Client: The target is a PucR family transcriptional regulator from Actinomycetes.

Target sequence: MTKDIIALTGKMPDAWSVVAGLLAGGPELRLRTAGEGAVLQLCDEGGRPLVSVESPVLVQVPGETVRLLGPEAATDGDGPVWWVEARASTAVPEAERLAGAFAGRLAGMLGGTVWPPGAGESVSV

Starting binder: PSPRTDRQLREAYRFVDEYTARARDTAYARRLTEREYHRLVRRLAREPDADLAGRGISRSVRGVAREVFDFLSHDALDTYLRDVAAQ

Co-folded model of the target and the binder:
């Protein structure tokens, strides 16, 4: 069971933006990849995945994010956006907050927004 | 963490982006298959670790760098494979 939180960013994720985004939820980074890098997982002390970040996807079709997610997913301008999907485990209440913190920091660093609305902003305000 | 610590971490992770770019460029230049690309990535993963260890970067930061390299190099592979399929 997972909750999906998506960062829609103007710039391509790089190593620092990914690390900084994961650090937004706290100082410990227990990371693992799955699928030969297809998924980056933030894990708890016991190795249980809390947040799974999917490989970023470049969305080049104008209006595609609105078509897929609705009007709250509108992005600044008509240019391509990076779709960075984070899946939070519903078995751990903290996981959704961690995924929201990741997506919010990533969108702040890379120029973008977070879907669903408010998922990335609850701490910074 | 302090601004100096953040700068050191940013520098350490910059090497991840450099090795990701090398894997991507090699794939395009040599027209690698998916399997060959993964083999290249596994080989390249040792080089950032050695470079970072030689610079005194901690094992924990190097471990994060390795996972992020695997992640970003996969994204580069996805892009490469889509480009090849479009030709």
């Amino acid at each position: 069971m997972t909750k999906d939180i998506i960062a829609l960013t103007g710039k391509m994720p790089d190593a620092w933006s990914v690390v900084a985004g994961l650090l937004a939820g706290g100082p410990e980074l227990r990371l693992r990849t799955a699928g030969e890098g297809a998924v980056l997982q933030l894990c708890d002390e016991g190795g249980r995945p809390l947040v799974s970040v999917e490989s970023p996807v470049l969305v080049q079709v104008p209006g595609e994010t609105v078509r897929l997610l609705g009007p709250e997913a509108a992005t600044d301008g008509d240019g391509p956006v990076w779709w960075v999907e984070a899946r939070a485990s519903t078995a751990v209440p903290e996981a959704e907050r961690l995924a929201g913190a990741f997506a919010g920091r990533l969108a702040g660093m890379l120029g973008g927004t977070v879907w669903p609305p408010g998922a990335g902003e609850s701490v910074s305000v | 963490p302090s601004p100096r610590t953040d700068r050191q971490l940013r520098e350490a992770y910059r090497f991840v982006d450099e090795y990701t770019a090398r894997a991507r460029d090699t794939a395009y230049a040599r027209r690698l298959t998916e399997r060959e690309y993964h083999r290249l990535v596994r080989r390249l993963a040792r080089e950032p670790d050695a470079d970072l260890a030689g610079r005194g970067i901690s094992r924990s930061v190097r471990g994060v760098a390795r996972e992020v390299f695997d992640f970003l190099s996969h994204d580069a592979l996805d892009t490469y494979l889509r480009d090849v399929a479009a030709q």

Consultant: Nothing here is measured; all structures and effects on binding are a model's predictions.

Client: What happens with serine in place of Glu67, in the binder's third helix?

Consultant: Predicted binding is much weaker. Glutamate lies against the target's Leu31 and Arg32 and hydrogen bonds to both the backbone and side chain of Thr33. Serine touches Leu31 and bonds to its backbone, but seems too short to reach the rest of that strand.

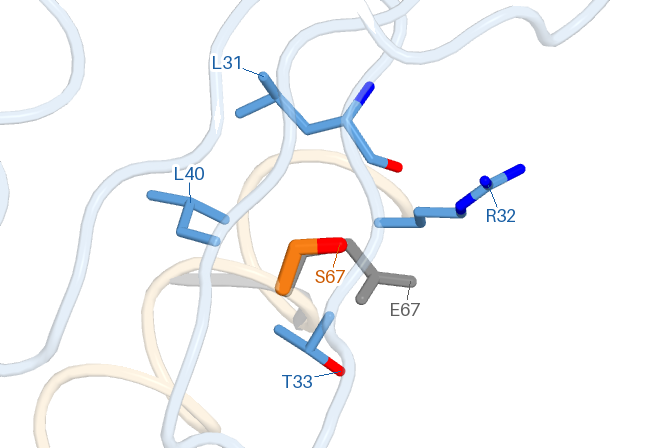
Serine (orange) in place of Glu67 (gray), with the target's Leu31, Arg32 and Thr33 in blue. Each close-up shows one of several predicted models, with close polar atoms joined by dashes; the discussion ignores those that don't recur across predictions.

Client: And leucine in place of Val16, in the first helix?

Consultant: The modelled interface deteriorates sharply. Valine rests on the target's Ala15, whereas the mutant cannot be placed reliably on the target. Both side chains are hydrophobic, so the trouble may be leucine's size or shape.

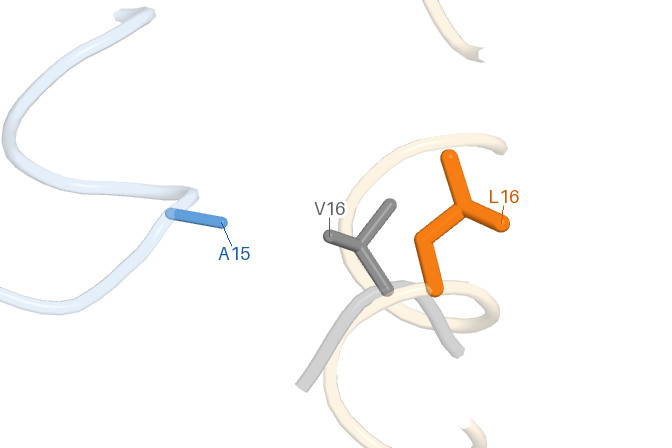
Leucine in place of Val16, beside the target's Ala15.

Client: What about leucine in place of Asp70 and valine in place of Asp75, both in the third helix?

Consultant: Predicted binding is stronger, and this mutant becomes the template for further changes. Asp75 touches only the target's Pro56, while valine also reaches Met12 and Trp82, nonpolar neighbours that should suit it better than a charge. Leu70 trades aspartate's contact with the target's Thr33 for a light brush past Thr33, Glu36 and Gly37. The two changes come together, so neither can take the credit alone.

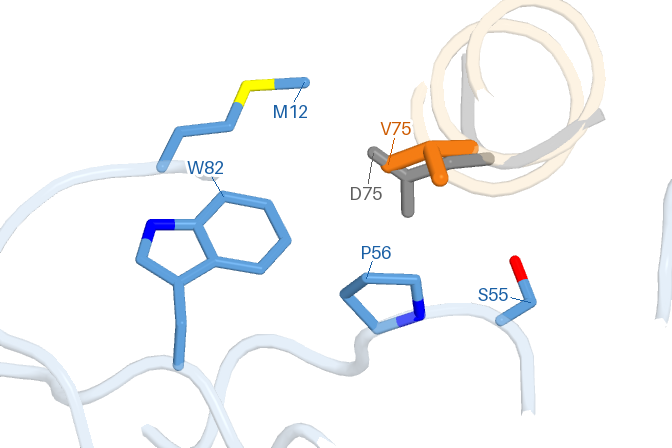
Valine in place of Asp75, near the target's Met12, Pro56 and Trp82.

Client: How about leucine in place of Asp6, in the first helix, with phenylalanine in place of Leu70?

Consultant: That gives weaker predicted binding than the template. Residue 6 still only grazes the target's Trp16, now along with Leu23, and Phe70 settles against the target's Thr33, which leucine hardly reaches. These contacts don't explain the decline.

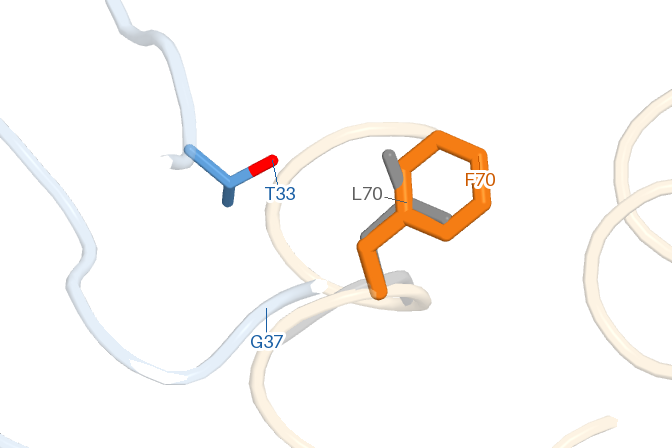
Phenylalanine in place of Leu70, with the target's Thr33 and Gly37.

Client: Suppose the first helix has lysine in place of Asp17, and the third has glutamine in place of His74?

Consultant: Predicted binding is far weaker. Asp17 sits near a like charge, the target's Asp14, but it also rests on Ala15 and hydrogen bonds to its backbone. Lysine loses that bond and only skims Ala15. Gln74 keeps histidine's contact with the target's Gly37 but drops Ala38, and the binder's Val64, Val68 and Val75 lose contacts too. Any relief of charge repulsion appears to be outweighed.

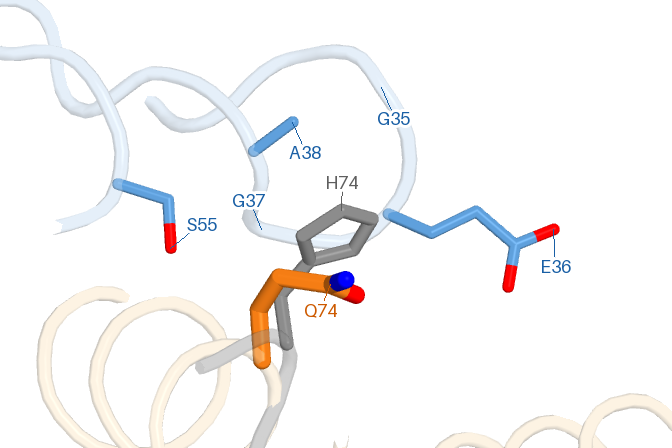
Glutamine in place of His74, by the target's Glu36, Gly37 and Ala38.

Client: What comes of glutamate in place of Arg10, in the first helix, plus tryptophan in place of Thr79, in the third?

Consultant: The modelled interface deteriorates badly. Arg10 lies against the target's Trp16, whereas glutamate finds no lasting partner. Trp79 meets the target's Leu58 and Trp82, where threonine only brushes Trp82. Arginine pairs well with aromatic rings, so its loss is a plausible cause, though the bulky tryptophan could contribute.

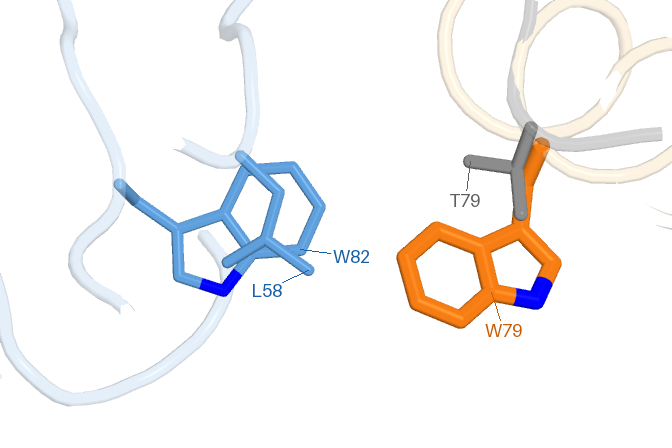
Tryptophan in place of Thr79, with the target's Leu58 and Trp82.

Client: And tyrosine in place of Asp6, with glutamine in place of Phe71 in the third helix?

Consultant: Much weaker binding is predicted, with no dependable bound arrangement. In the template, Asp6 scarcely meets the target's Trp16, but Phe71 nestles among its Leu40, Val53, Glu54, Ser55 and Pro56. Exchanging that ring for a polar amide is the likelier cause, although the pair doesn't isolate it.

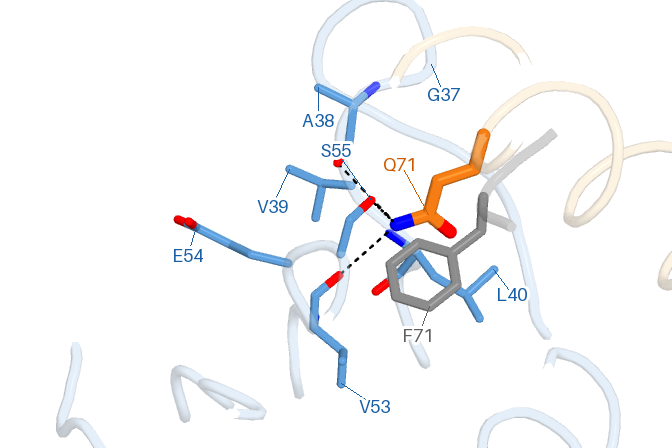
Glutamine in place of Phe71, near the target's Leu40, Val53, Glu54 and Ser55.

Client: What does glutamine do in place of Glu67?

Consultant: Predicted binding is about the same, so the template stays. Glutamine retains the contacts with the target's Leu31 and Arg32 and the hydrogen bonds to Thr33, and also leans on Thr33. Taken with the serine mutant, this suggests that reach and hydrogen bonding matter more here than charge.

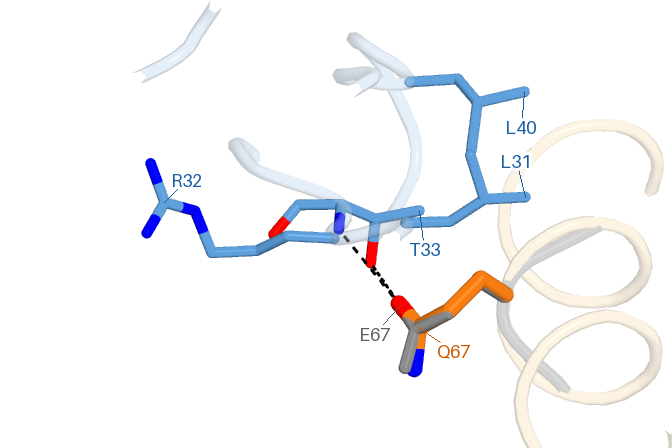
Glutamine in place of Glu67, alongside the target's Leu31, Arg32 and Thr33.

Client: And glutamate in place of Pro3, early in the first helix?

Consultant: The modelled interface is essentially unchanged. Neither residue keeps up any contact with the target, which probably explains it. The template keeps proline.

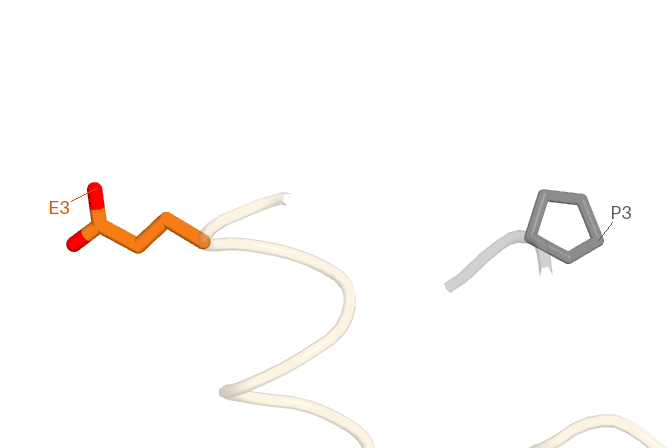
Glutamate in place of Pro3, with the old binder overlaid on the new pose and no target residue near enough to draw.

Client: How does methionine fare in place of Val64, in the third helix?

Consultant: It makes predicted binding weaker. Valine sits against the target's Leu29 and Leu31; methionine keeps Leu31 but exchanges Leu29 for Val19. This hydrophobic patch may prefer a compact, branched side chain to a long, flexible one.

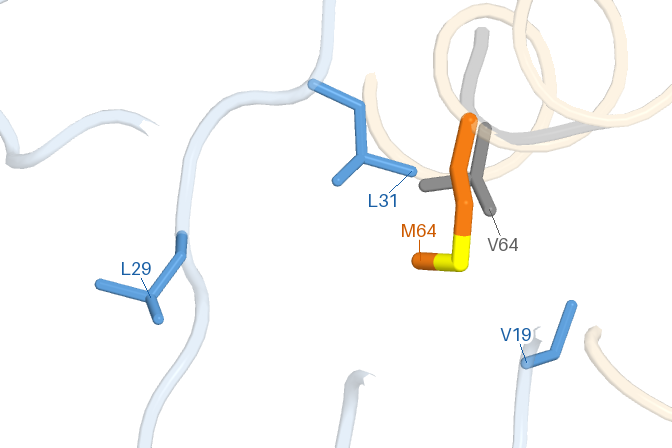
Methionine in place of Val64, among the target's Val19, Leu29 and Leu31.

Client: What about tyrosine in place of Leu70?

Consultant: Predicted binding holds level, and leucine stays. Tyrosine rests on the target's Thr33, which leucine only grazes, yet the closer contact brings no evident benefit. Since a ring is tolerated here, the earlier decline with phenylalanine may owe something to the accompanying Leu6.

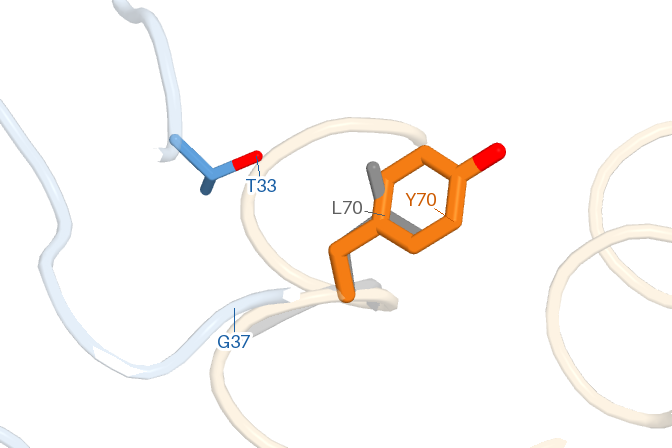
Tyrosine in place of Leu70, next to the target's Thr33 and Gly37.

Client: And tyrosine in place of His74 with asparagine in place of Asp78, a turn further along that helix?

Consultant: The modelled interface is about as good as before, and neither change is carried forward. Tyr74 preserves histidine's contacts with the target's Gly37 and Ala38 and adds Ser55, which residue 78 only skims in either form. Another ring can apparently stand in for histidine against this loop.

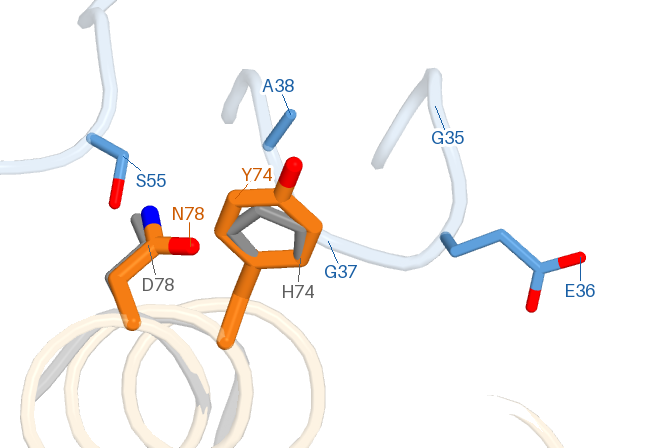
Tyrosine in place of His74 and asparagine in place of Asp78, with the target's Gly37, Ala38 and Ser55.

Client: What happens with proline in place of Leu9, in the first helix, and glycine in place of Val64?

Consultant: Predicted binding becomes far weaker, and the mutant's position on the target is uncertain. In the template, Leu9 brushes the target's Leu23, and Val64 covers its Leu29 and Leu31. Glycine has no side chain to offer that patch, and both proline and glycine tend to destabilize helices, so the binder's fold may suffer as well.

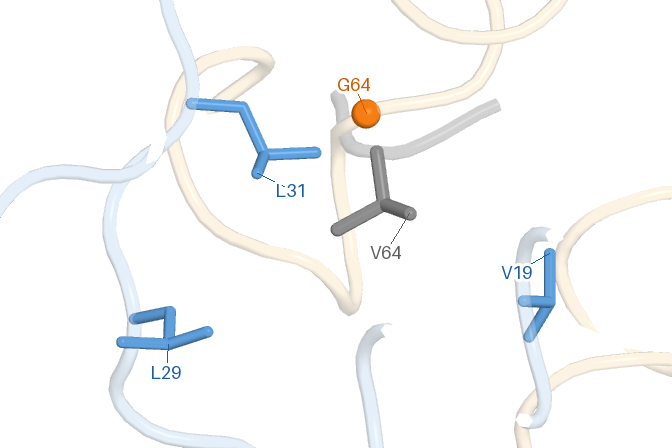
Glycine in place of Val64, with the target's Val19, Leu29 and Leu31.

Client: And asparagine in place of Asp6?

Consultant: There is little difference in predicted binding, so the template stands. Aspartate's faint contact with the target's Trp16 disappears with asparagine, suggesting that it contributes little.

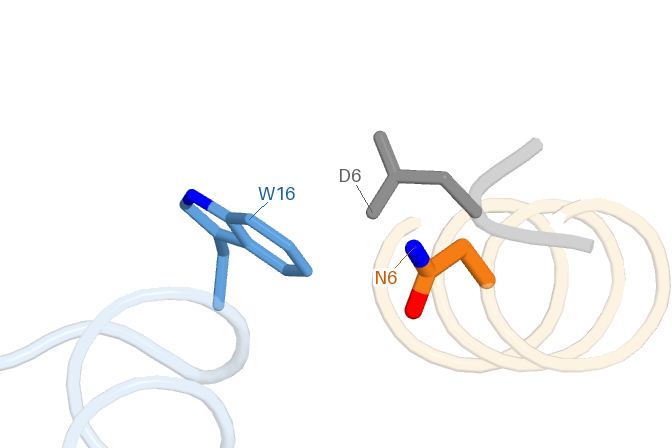
Asparagine in place of Asp6, with the target's Trp16.

Client: How about asparagine in place of His38, in the second helix, and methionine in place of Phe71?

Consultant: The modelled interface deteriorates. Residue 38 touches the target's Glu36 either way. Met71 keeps the target's Leu40, Ser55 and Pro56 and gains Val18, but gives up Val53 and Glu54, while the binder's Val75 loses the target's Met12. Methionine may fill the site less well than a flat ring, though an effect from Asn38 can't be excluded.

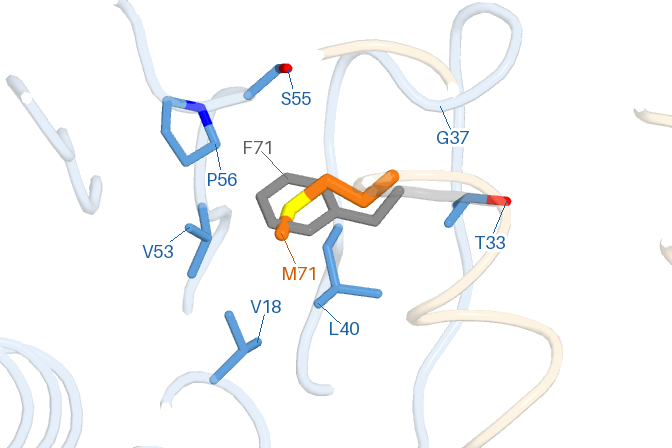
Methionine in place of Phe71, near the target's Val18, Leu40, Val53 and Pro56.

Client: What does alanine do in place of Tyr13, in the first helix?

Consultant: The modelled interface improves, making this mutant the new template. Tyrosine touches the target's Ala15, Trp16 and Val19. Alanine keeps Ala15 and Trp16, and the binder's Leu9 now settles onto the target's Val19 and Leu29. Removing the large ring plausibly lets the helix fit more snugly.

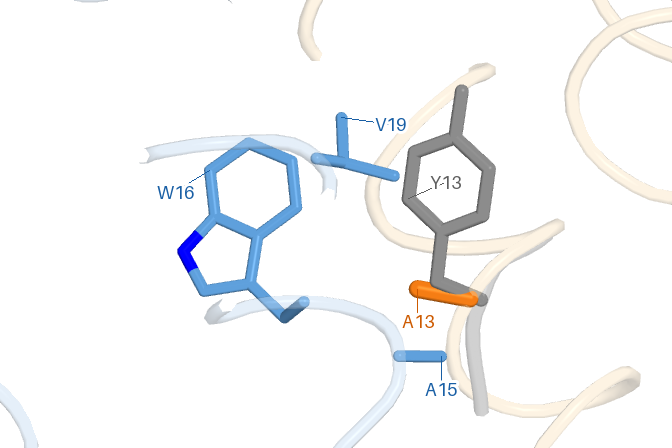
Alanine in place of Tyr13, with the target's Ala15, Trp16 and Val19.

Client: And isoleucine in place of Leu9, with arginine in place of Leu72 in the third helix?

Consultant: Predicted binding is much weaker, and no convincing complex emerges. The template's Leu9 meets the target's Val19 and Leu29, while Leu72 lies against the target's Asp14 and Ala15. Arginine might look like a partner for Asp14, but it could crowd Ala15, and isoleucine's different branching could upset the fit at position 9. Either or both may be responsible.

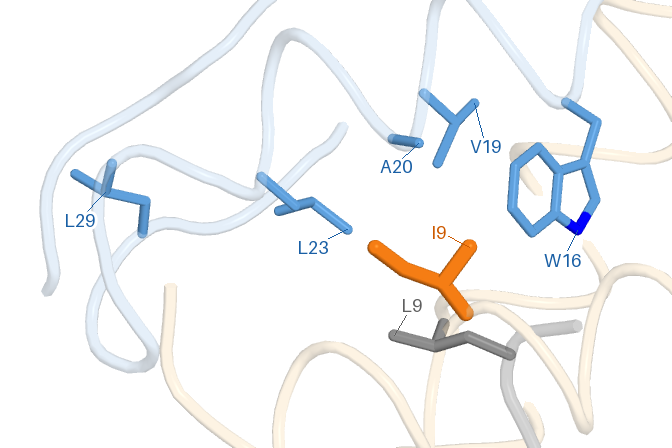
Isoleucine in place of Leu9, near the target's Val19, Leu23 and Leu29.

Client: What about valine in place of both Phe71 and His74?

Consultant: The modelled interface deteriorates greatly. Of phenylalanine's partners on the target, Val71 keeps only Leu40. Val74 loses histidine's hydrogen bond to the backbone of the target's Glu36 and its contacts with Gly37 and Ala38. The binder also shifts, with Leu9 leaving the target's Leu29 and Val75 leaving its Met12. Valine seems too short to do the work of these rings.

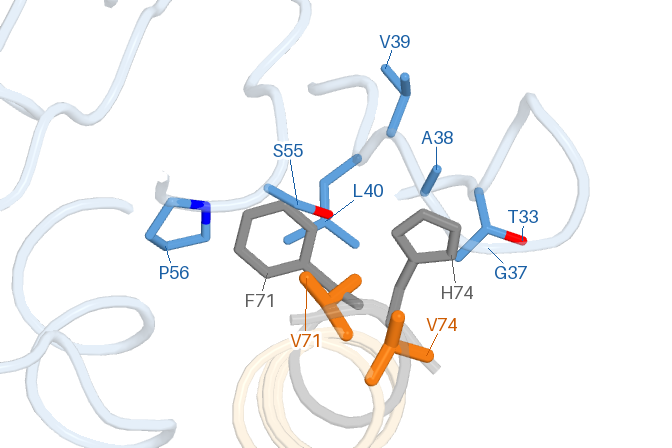
Valine in place of Phe71 and His74, with the target's Gly37, Ala38, Leu40 and Pro56.

Client: Which design comes out best overall?

Consultant: The one with alanine in place of Tyr13, leucine in place of Asp70 and valine in place of Asp75. Its predicted binding is far stronger than the starting binder's, and its interface is modelled with confidence.

Final sequence: PSPRTDRQLREAARFVDEYTARARDTAYARRLTEREYHRLVRRLAREPDADLAGRGISRSVRGVAREVFLFLSHVALDTYLRDVAAQ

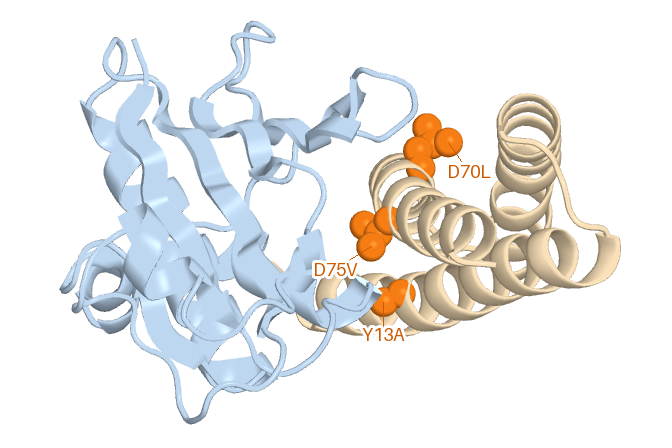
The whole final complex, with the target in pale blue, the binder in pale orange and the binder's Ala13, Leu70 and Val75 side chains as orange spheres.

Client: So what does this target want from a binder?

Consultant: On the binder's third helix, the predictions favor phenylalanine at 71, against the target's Leu40 and Val53 through Pro56. They favor compact hydrophobic residues on either side: Val64 for the target's Leu29 and Leu31, and probably Val75 for its Met12, Pro56 and Trp82. Position 67 suits glutamate or glutamine, long enough to hydrogen bond to the target's Thr33, and 74 appears to suit a ring such as histidine or tyrosine.

On the first helix, they favor small side chains facing the target's Ala15, alanine at 13 and valine at 16. The binder's Leu9, Arg10 and Asp17 look worth keeping, as does Leu72 on the third helix, though that evidence comes from paired changes. Positions 3, 6 and 70 tolerate some variation.

The predictions argue against extra bulk at 13, 16 or 64, a short side chain at 67, giving up the rings at 71 and 74, and putting helix breakers at the interface.